The surface this binder covered was a patch of beta strands, bordered by loops and by both ends of the chain, on an NlpC/P60 domain-containing protein from Streptomyces. The binder was a nanobody, numbered here straight along its sequence, not by an antibody scheme. Every structure and outcome below was computed, so these are plausible predictions that no measurement has checked.

The target: MAHGRLGVPVIPLTDRRPAVIQQLHPGDLVFFRTRELPGKRIGHIGVYLGLDTADHPRFISSRKNAGGPTMGDKGGTSRLDGDGYYAQGLRGARRL

The starting nanobody, for which the model found no reliable pose: QVQLVESGGGLVQPGGSLRLSCAASGSTIDFLLMGWYRQAPGEQRESVASMLSGGAAVYADSVKGRFTISRDNAKNTVALQMNSLKPEDTAVYYCHAISAEDDEFNFYWGQGTQVTVSS

This is the structural model for those sequences.
Amino acid sequence: MAHGRLGVPVIPLTDRRPAVIQQLHPGDLVFFRTRELPGKRIGHIGVYLGLDTADHPRFISSRKNAGGPTMGDKGGTSRLDGDGYYAQGLRGARRL
Amino acid sequence: QVQLVESGGGLVQPGGSLRLSCAASGSTIDFLLMGWYRQAPGEQRESVASMLSGGAAVYADSVKGRFTISRDNAKNTVALQMNSLKPEDTAVYYCHAISAEDDEFNFYWGQGTQVTVSS
């Protein structure tokens, strides 16, 4: 059994939204800042799903306080691009 | 002290089935994600299937339609049903889990269980 960080950064953790996400592969972990955790930079995790049929990058997520996963952003979409709440909060990614 | 323990690996013929199971012992930590990775000799580790705490699942393209991940949150276990196995599925399969604590995500993984698909 082992603890700690596993895998490699695909997008190193940063304090700004990454401009380039094309290096992501389906299954990569994506990390988001959230205002629900003041003073913390990362409070939400998702899994990148790849491009949908309209070539939009999609993710699913799990919230610490939610009763289950959400396929929708708080802004109404599961897209990593655009104006969604989690999309704007993207701060890093790791491939395990 | 959390320990992930895999079981259910073995030798199976092509077209056969196996069910892997993974139990978290030592505590009842609520995991945000539990899942499975595999590594074949000389290959990079690859994600196979992951399940988020609310039940949504993500699969690698190579296993979609053949593998099914499930969780039993009461027992804090995750299972991987593997059907229509191919020689390409031969690998060591590792259970993994992610929890959140303070400002960090904690990553856990097991010792692995061998799956061999051969005639």

Round one tried G54N/F105Y/F107R, and in simulations the variant bound less favorably than the start. The edits put an amide in CDR2, and a hydroxyl and a positive charge in CDR3. Neither version settled on the target, so no contacts explained the drop, and no single edit could be blamed.

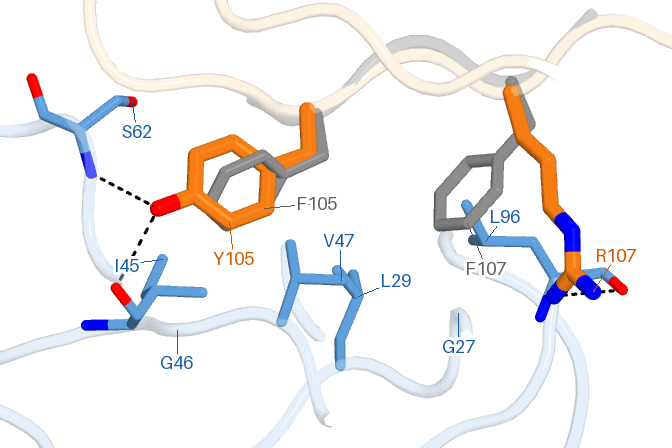
F105Y and F107R near target L29, I45, V47 and L96, with the old binder overlaid on the new pose, old side chains in gray, new ones in orange and target residues in blue. Dashes in these pictures mark polar contacts in a single prediction; the text goes by what most predictions agree on, which may be fewer bonds.

Round two made A56S in CDR2, and predicted binding got worse. Serine added a hydroxyl to a small nonpolar side chain, but with the pose still uncertain, its surroundings were unknown.

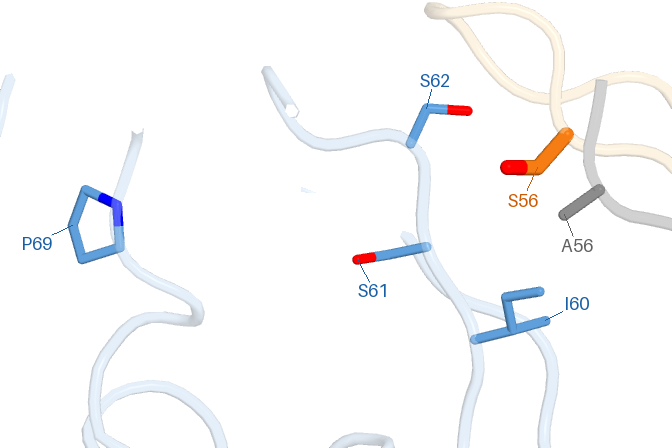
A56S with target I60, S61, S62 and P69.

With V58T in place in round three, the binder was predicted to underperform the start. Threonine kept the branched shape of this CDR2 valine while trading a methyl for a hydroxyl. Again there was no dependable pose to interpret.

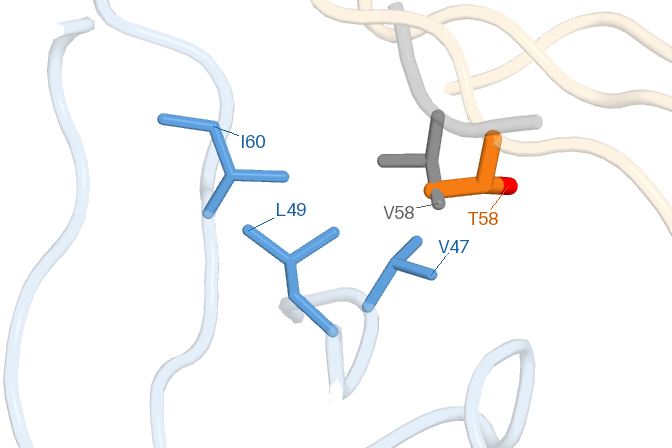
V58T with target V47, L49 and I60.

According to the model, round four's D103F decreased binding. Exchanging a CDR3 acid for an aromatic ring left the nanobody without a settled position, and the starting sequence remained the current lead.

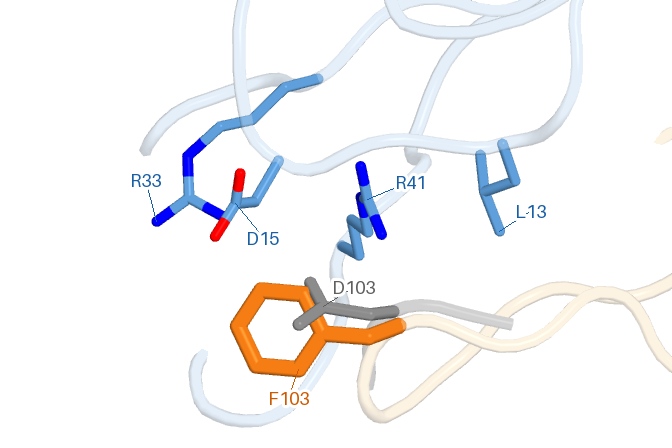
D103F with target L13, D15, R33 and R41, the old binder overlaid on the new pose.

For the binder carrying V58Y in round five, the computed association was favored over the start. A well-defined pose appeared, in which the tyrosine lay against target P26, G27, V47 and L49 and hydrogen-bonded to the backbone of P26.

Tyrosine offers a broad ring for covering nonpolar surface, with a hydroxyl at the far end. Valine and threonine were probably both too short to do this job, which would explain why a hydroxyl alone had not helped. V58Y became the current lead.

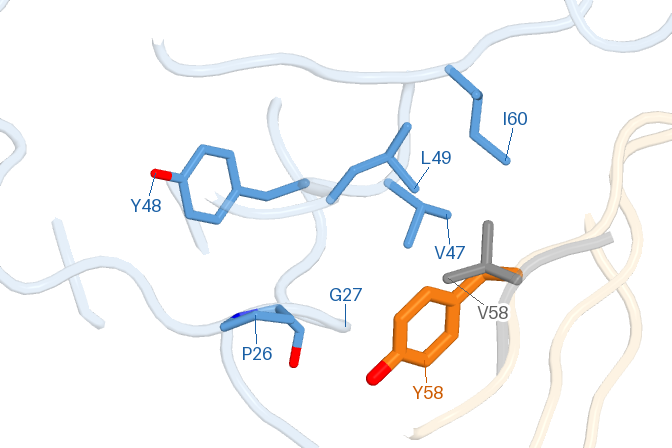
V58Y with target P26, G27, V47, L49 and I60.

Round six combined L52V/Y58V/D103Y, and in simulations the variant bound far less favorably than the current lead. Before the edits, binder L52 in CDR2 had rested on target I60 and S61, and binder D103 had formed a salt bridge with target K40. The variant shortened the leucine, removed that charge and gave up the new tyrosine at 58, and the pose became uncertain again. Undoing V58Y was an obvious suspect, though the three edits could not be separated.

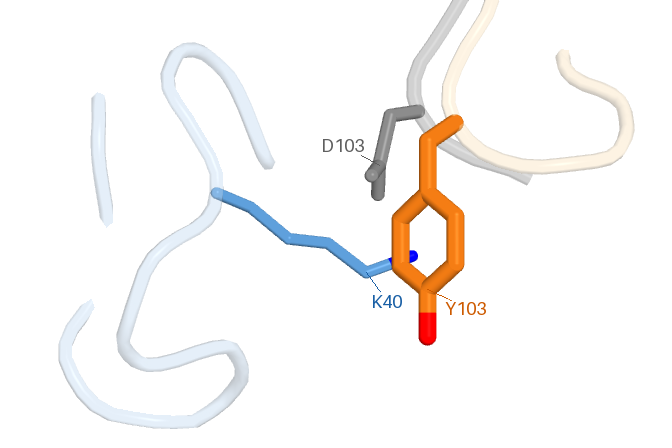
D103Y with target K40, the variant overlaid on the earlier design's pose.

When it came to S53R/F105Y/F107P in round seven, predicted binding got much better. The pose shifted as well. In CDR2, R53 only grazed target S62, as the serine had. In CDR3, F105 had lain against target F31, I42 and I45. Y105 kept F31 and I42, hydrogen-bonded to the backbone of I42, and used its own backbone to bond to target R94. F107 had touched target L6 and R94, whereas P107 nestled against R5, L6 and L96.

Elsewhere, the backbone of binder E104 bonded to target R94, binder R45 bonded to the backbone of target L96, and binder W109 settled against that same leucine. Binder Y37, I98 and D103 lost their packing on target L6, I45 and K40, respectively.

Proline restricts a backbone, so it may have held CDR3 in a shape suited to bonding with R94. No edit was tested alone, however, and F105Y had also been part of the losing set in round one. All three were carried forward in the current lead.

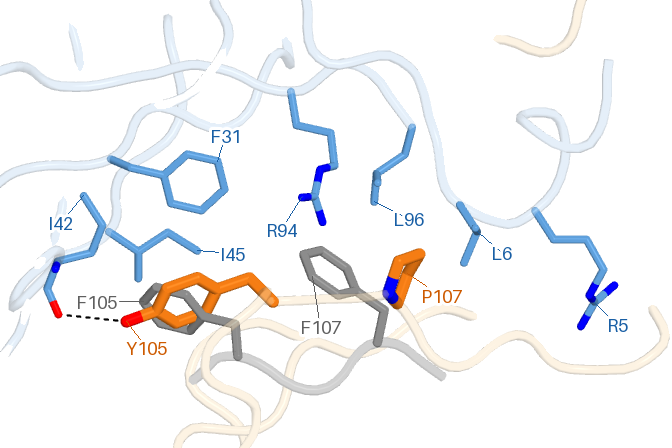
F105Y and F107P with target R5, L6, F31, I42, I45, R94 and L96.

With Y58N/E104K/N106I in round eight, the binder was predicted to fall far short of the current lead. No reliable pose remained. Asparagine could hardly replace the ring that had covered target P26, G27, V47 and L49. E104K reversed the charge of a CDR3 residue whose backbone bonded to the positively charged target R94, and N106I altered a residue resting on target L6. Any of these could have contributed.

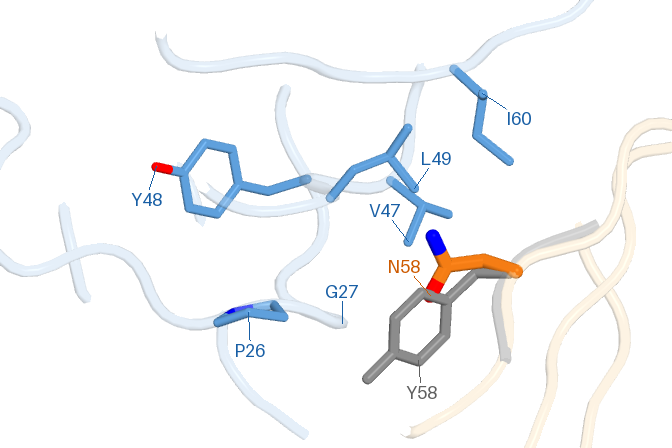
Y58N with target P26, G27, V47 and L49, the variant overlaid on the earlier design's pose.

According to the model, round nine's A100Y sharply decreased binding. This CDR3 alanine had made no lasting contact. The tyrosine reached target I42, and binder I98 picked up target L6, but the backbone bonds from binder E104 and Y105 to target R94 disappeared, along with the bond from binder R45 to target L96. The bulky ring probably pushed the loop out of position, costing more than its new contact was worth.

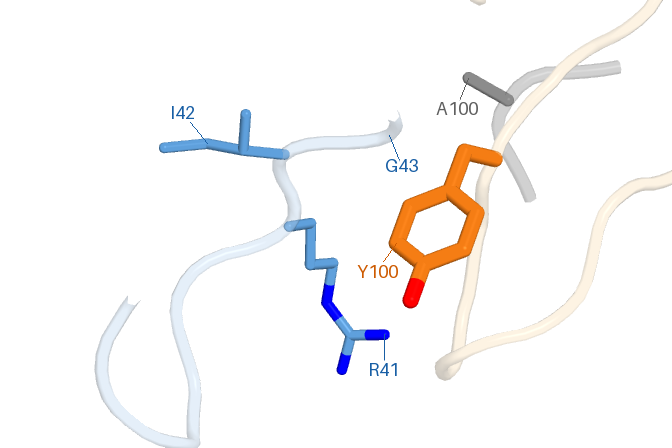
A100Y with target R41, I42 and G43.

For the binder carrying I98R in round ten, the computed association was strongly disfavored relative to the current lead. The isoleucine, in CDR3, had packed against target L29, and with arginine the model could no longer place the binder with confidence. A long, charged side chain was likely a poor fit for that nonpolar spot.

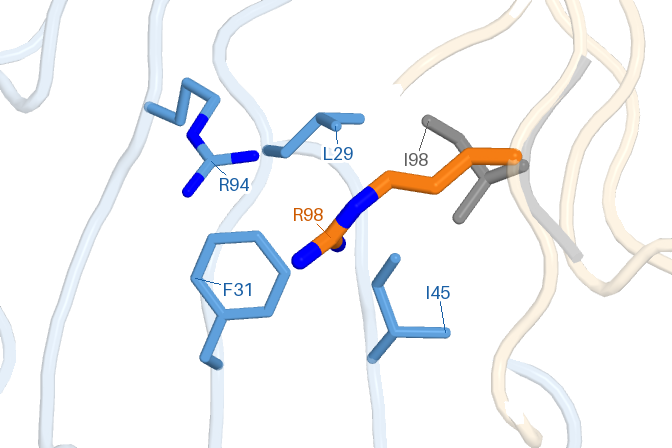
I98R with target L29, F31, I45 and R94, the variant overlaid on the earlier design's pose.

Round eleven tried I98V, and in simulations this variant also bound far less favorably than the current lead. Valine, just one carbon smaller than isoleucine, only brushed target L29 and L96. Binder L52 lost target I60, and the backbone bonds from binder E104 and Y105 to target R94 were gone. Together with the arginine result, this suggested that position 98 needed both nonpolar character and enough bulk to support the interface around it.

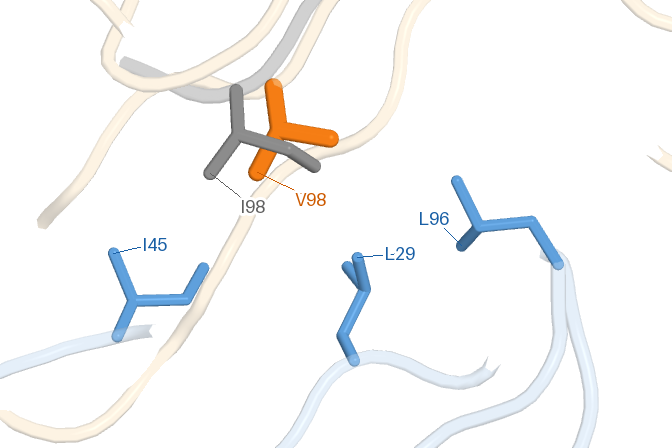
I98V with target L29, I45 and L96.

As for H96M in round twelve, predicted binding got better. Binder position 96, at the base of CDR3, happened to face the target's own residue 96, its terminal leucine. Histidine and methionine both packed against it, but a flexible, nonpolar methionine plausibly suited a leucine better than a polar ring did.

Binder L33 gained contact with target V47, and binder D103 again packed against target K40. Binder I98 came off target L29 and binder R45 lost its bond to target L96, so neither of those contacts seemed essential in itself. H96M joined the current lead.

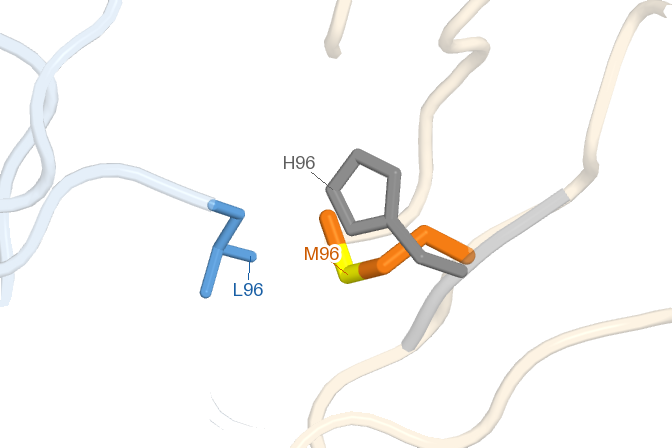
H96M with target L96.

With L32D in round thirteen, the binder was predicted to roughly match the current lead. This CDR1 position touched target I45 as either leucine or aspartate. Binder L33 gained target L29, while binder D103 lost its packing on target K40. Tolerance of a charge suggested that position 32 was partly exposed to water. The edit was not kept.

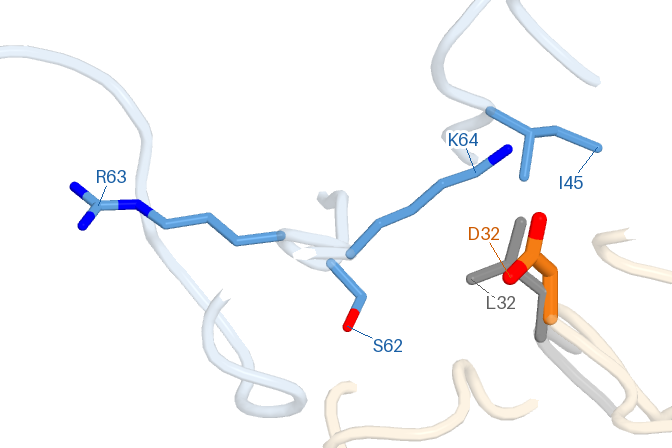
L32D with target I45, S62, R63 and K64.

Round fourteen revisited A56S, which according to the model now left binding about the same. Alanine and serine both sat against target I60, and the hydroxyl found no evident partner. The edit had hurt in round two, so its effect apparently depended on the rest of the design. The current lead kept its alanine.

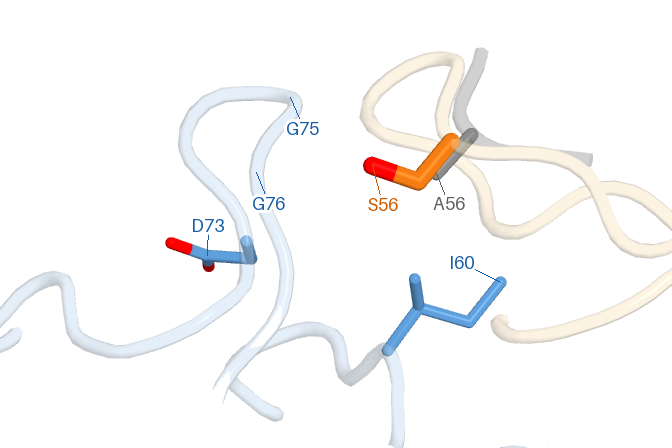
A56S with target I60, D73, G75 and G76.

For the binder carrying L33R in round fifteen, the computed association was heavily disfavored relative to the current lead. The CDR1 leucine had packed on target V47, and arginine left the binder without a trustworthy pose. Unlike its neighbor at 32, this position probably pointed into the nonpolar part of the interface, where a charge would be costly to bury.

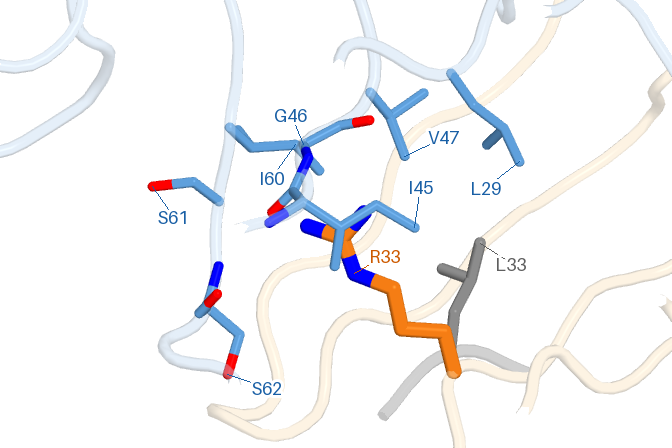
L33R with target L29, I45, V47 and I60, the variant overlaid on the earlier design's pose.

Round sixteen made D30S, and in simulations the variant bound about as favorably as the current lead. Neither aspartate nor serine made lasting contact with the target from this CDR1 position, which fit the lack of effect. The edit was not carried forward.

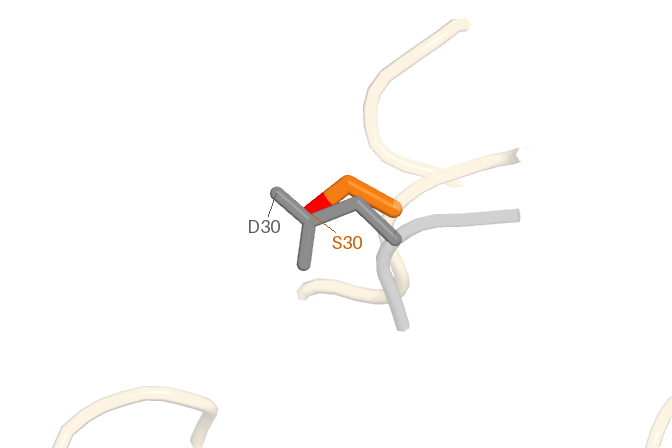
D30S, with no target residue close enough to be drawn.

The best design overall was the one from round twelve, carrying S53R/V58Y/H96M/F105Y/F107P. It had a confidently modelled interface and was predicted to bind far better than the start.

Its sequence: QVQLVESGGGLVQPGGSLRLSCAASGSTIDFLLMGWYRQAPGEQRESVASMLRGGAAYYADSVKGRFTISRDNAKNTVALQMNSLKPEDTAVYYCMAISAEDDEYNPYWGQGTQVTVSS

In the model of this complex, binder R53 hydrogen-bonded to the backbone of target R63 and K64, and binder D103 formed salt bridges with target K40 and K64. Binder I98 rested on target I45, while framework residues Y37, R45 and W109 met the ends of the target chain.

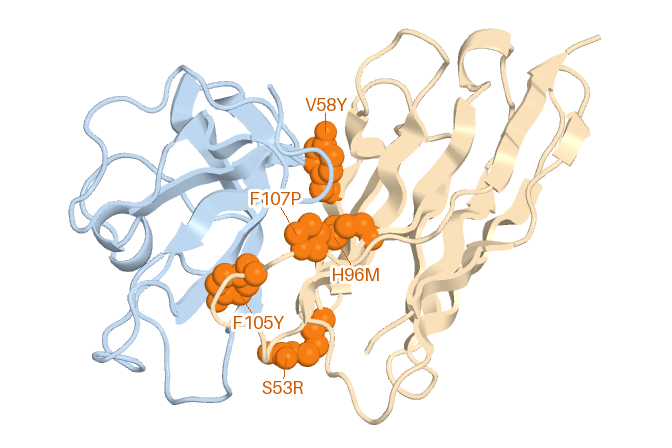
The whole final complex, with the target in pale blue, the binder in pale orange and the side chains that differ from the start as orange spheres.

What the predictions favored on this target was close nonpolar packing over its strands, with hydrogen bonds and charges around the edge. The clearest single-edit evidence supported tyrosine at binder position 58 against target P26, G27, V47 and L49, methionine at 96 against target L96, isoleucine at 98 near target L29 and I45, and leucine at 33 on target V47. The predictions also favored a CDR3 whose backbone at 104 and 105 could bond to target R94. Binder Y105 on target F31, I42 and I45, P107 on L6 and L96, and R53 beside R63 and K64 were supported only as a set. Binder L52 on target I60 and the acid at 103 facing the target's lysines looked useful, but were never changed alone in a well-defined pose.

The predictions argued against arginine at binder positions 33 and 98, against shrinking 58 or 98, and against a bulky ring at 100. Positions 30, 32 and 56 accepted the small polar residues tried in the best design, with no predicted gain.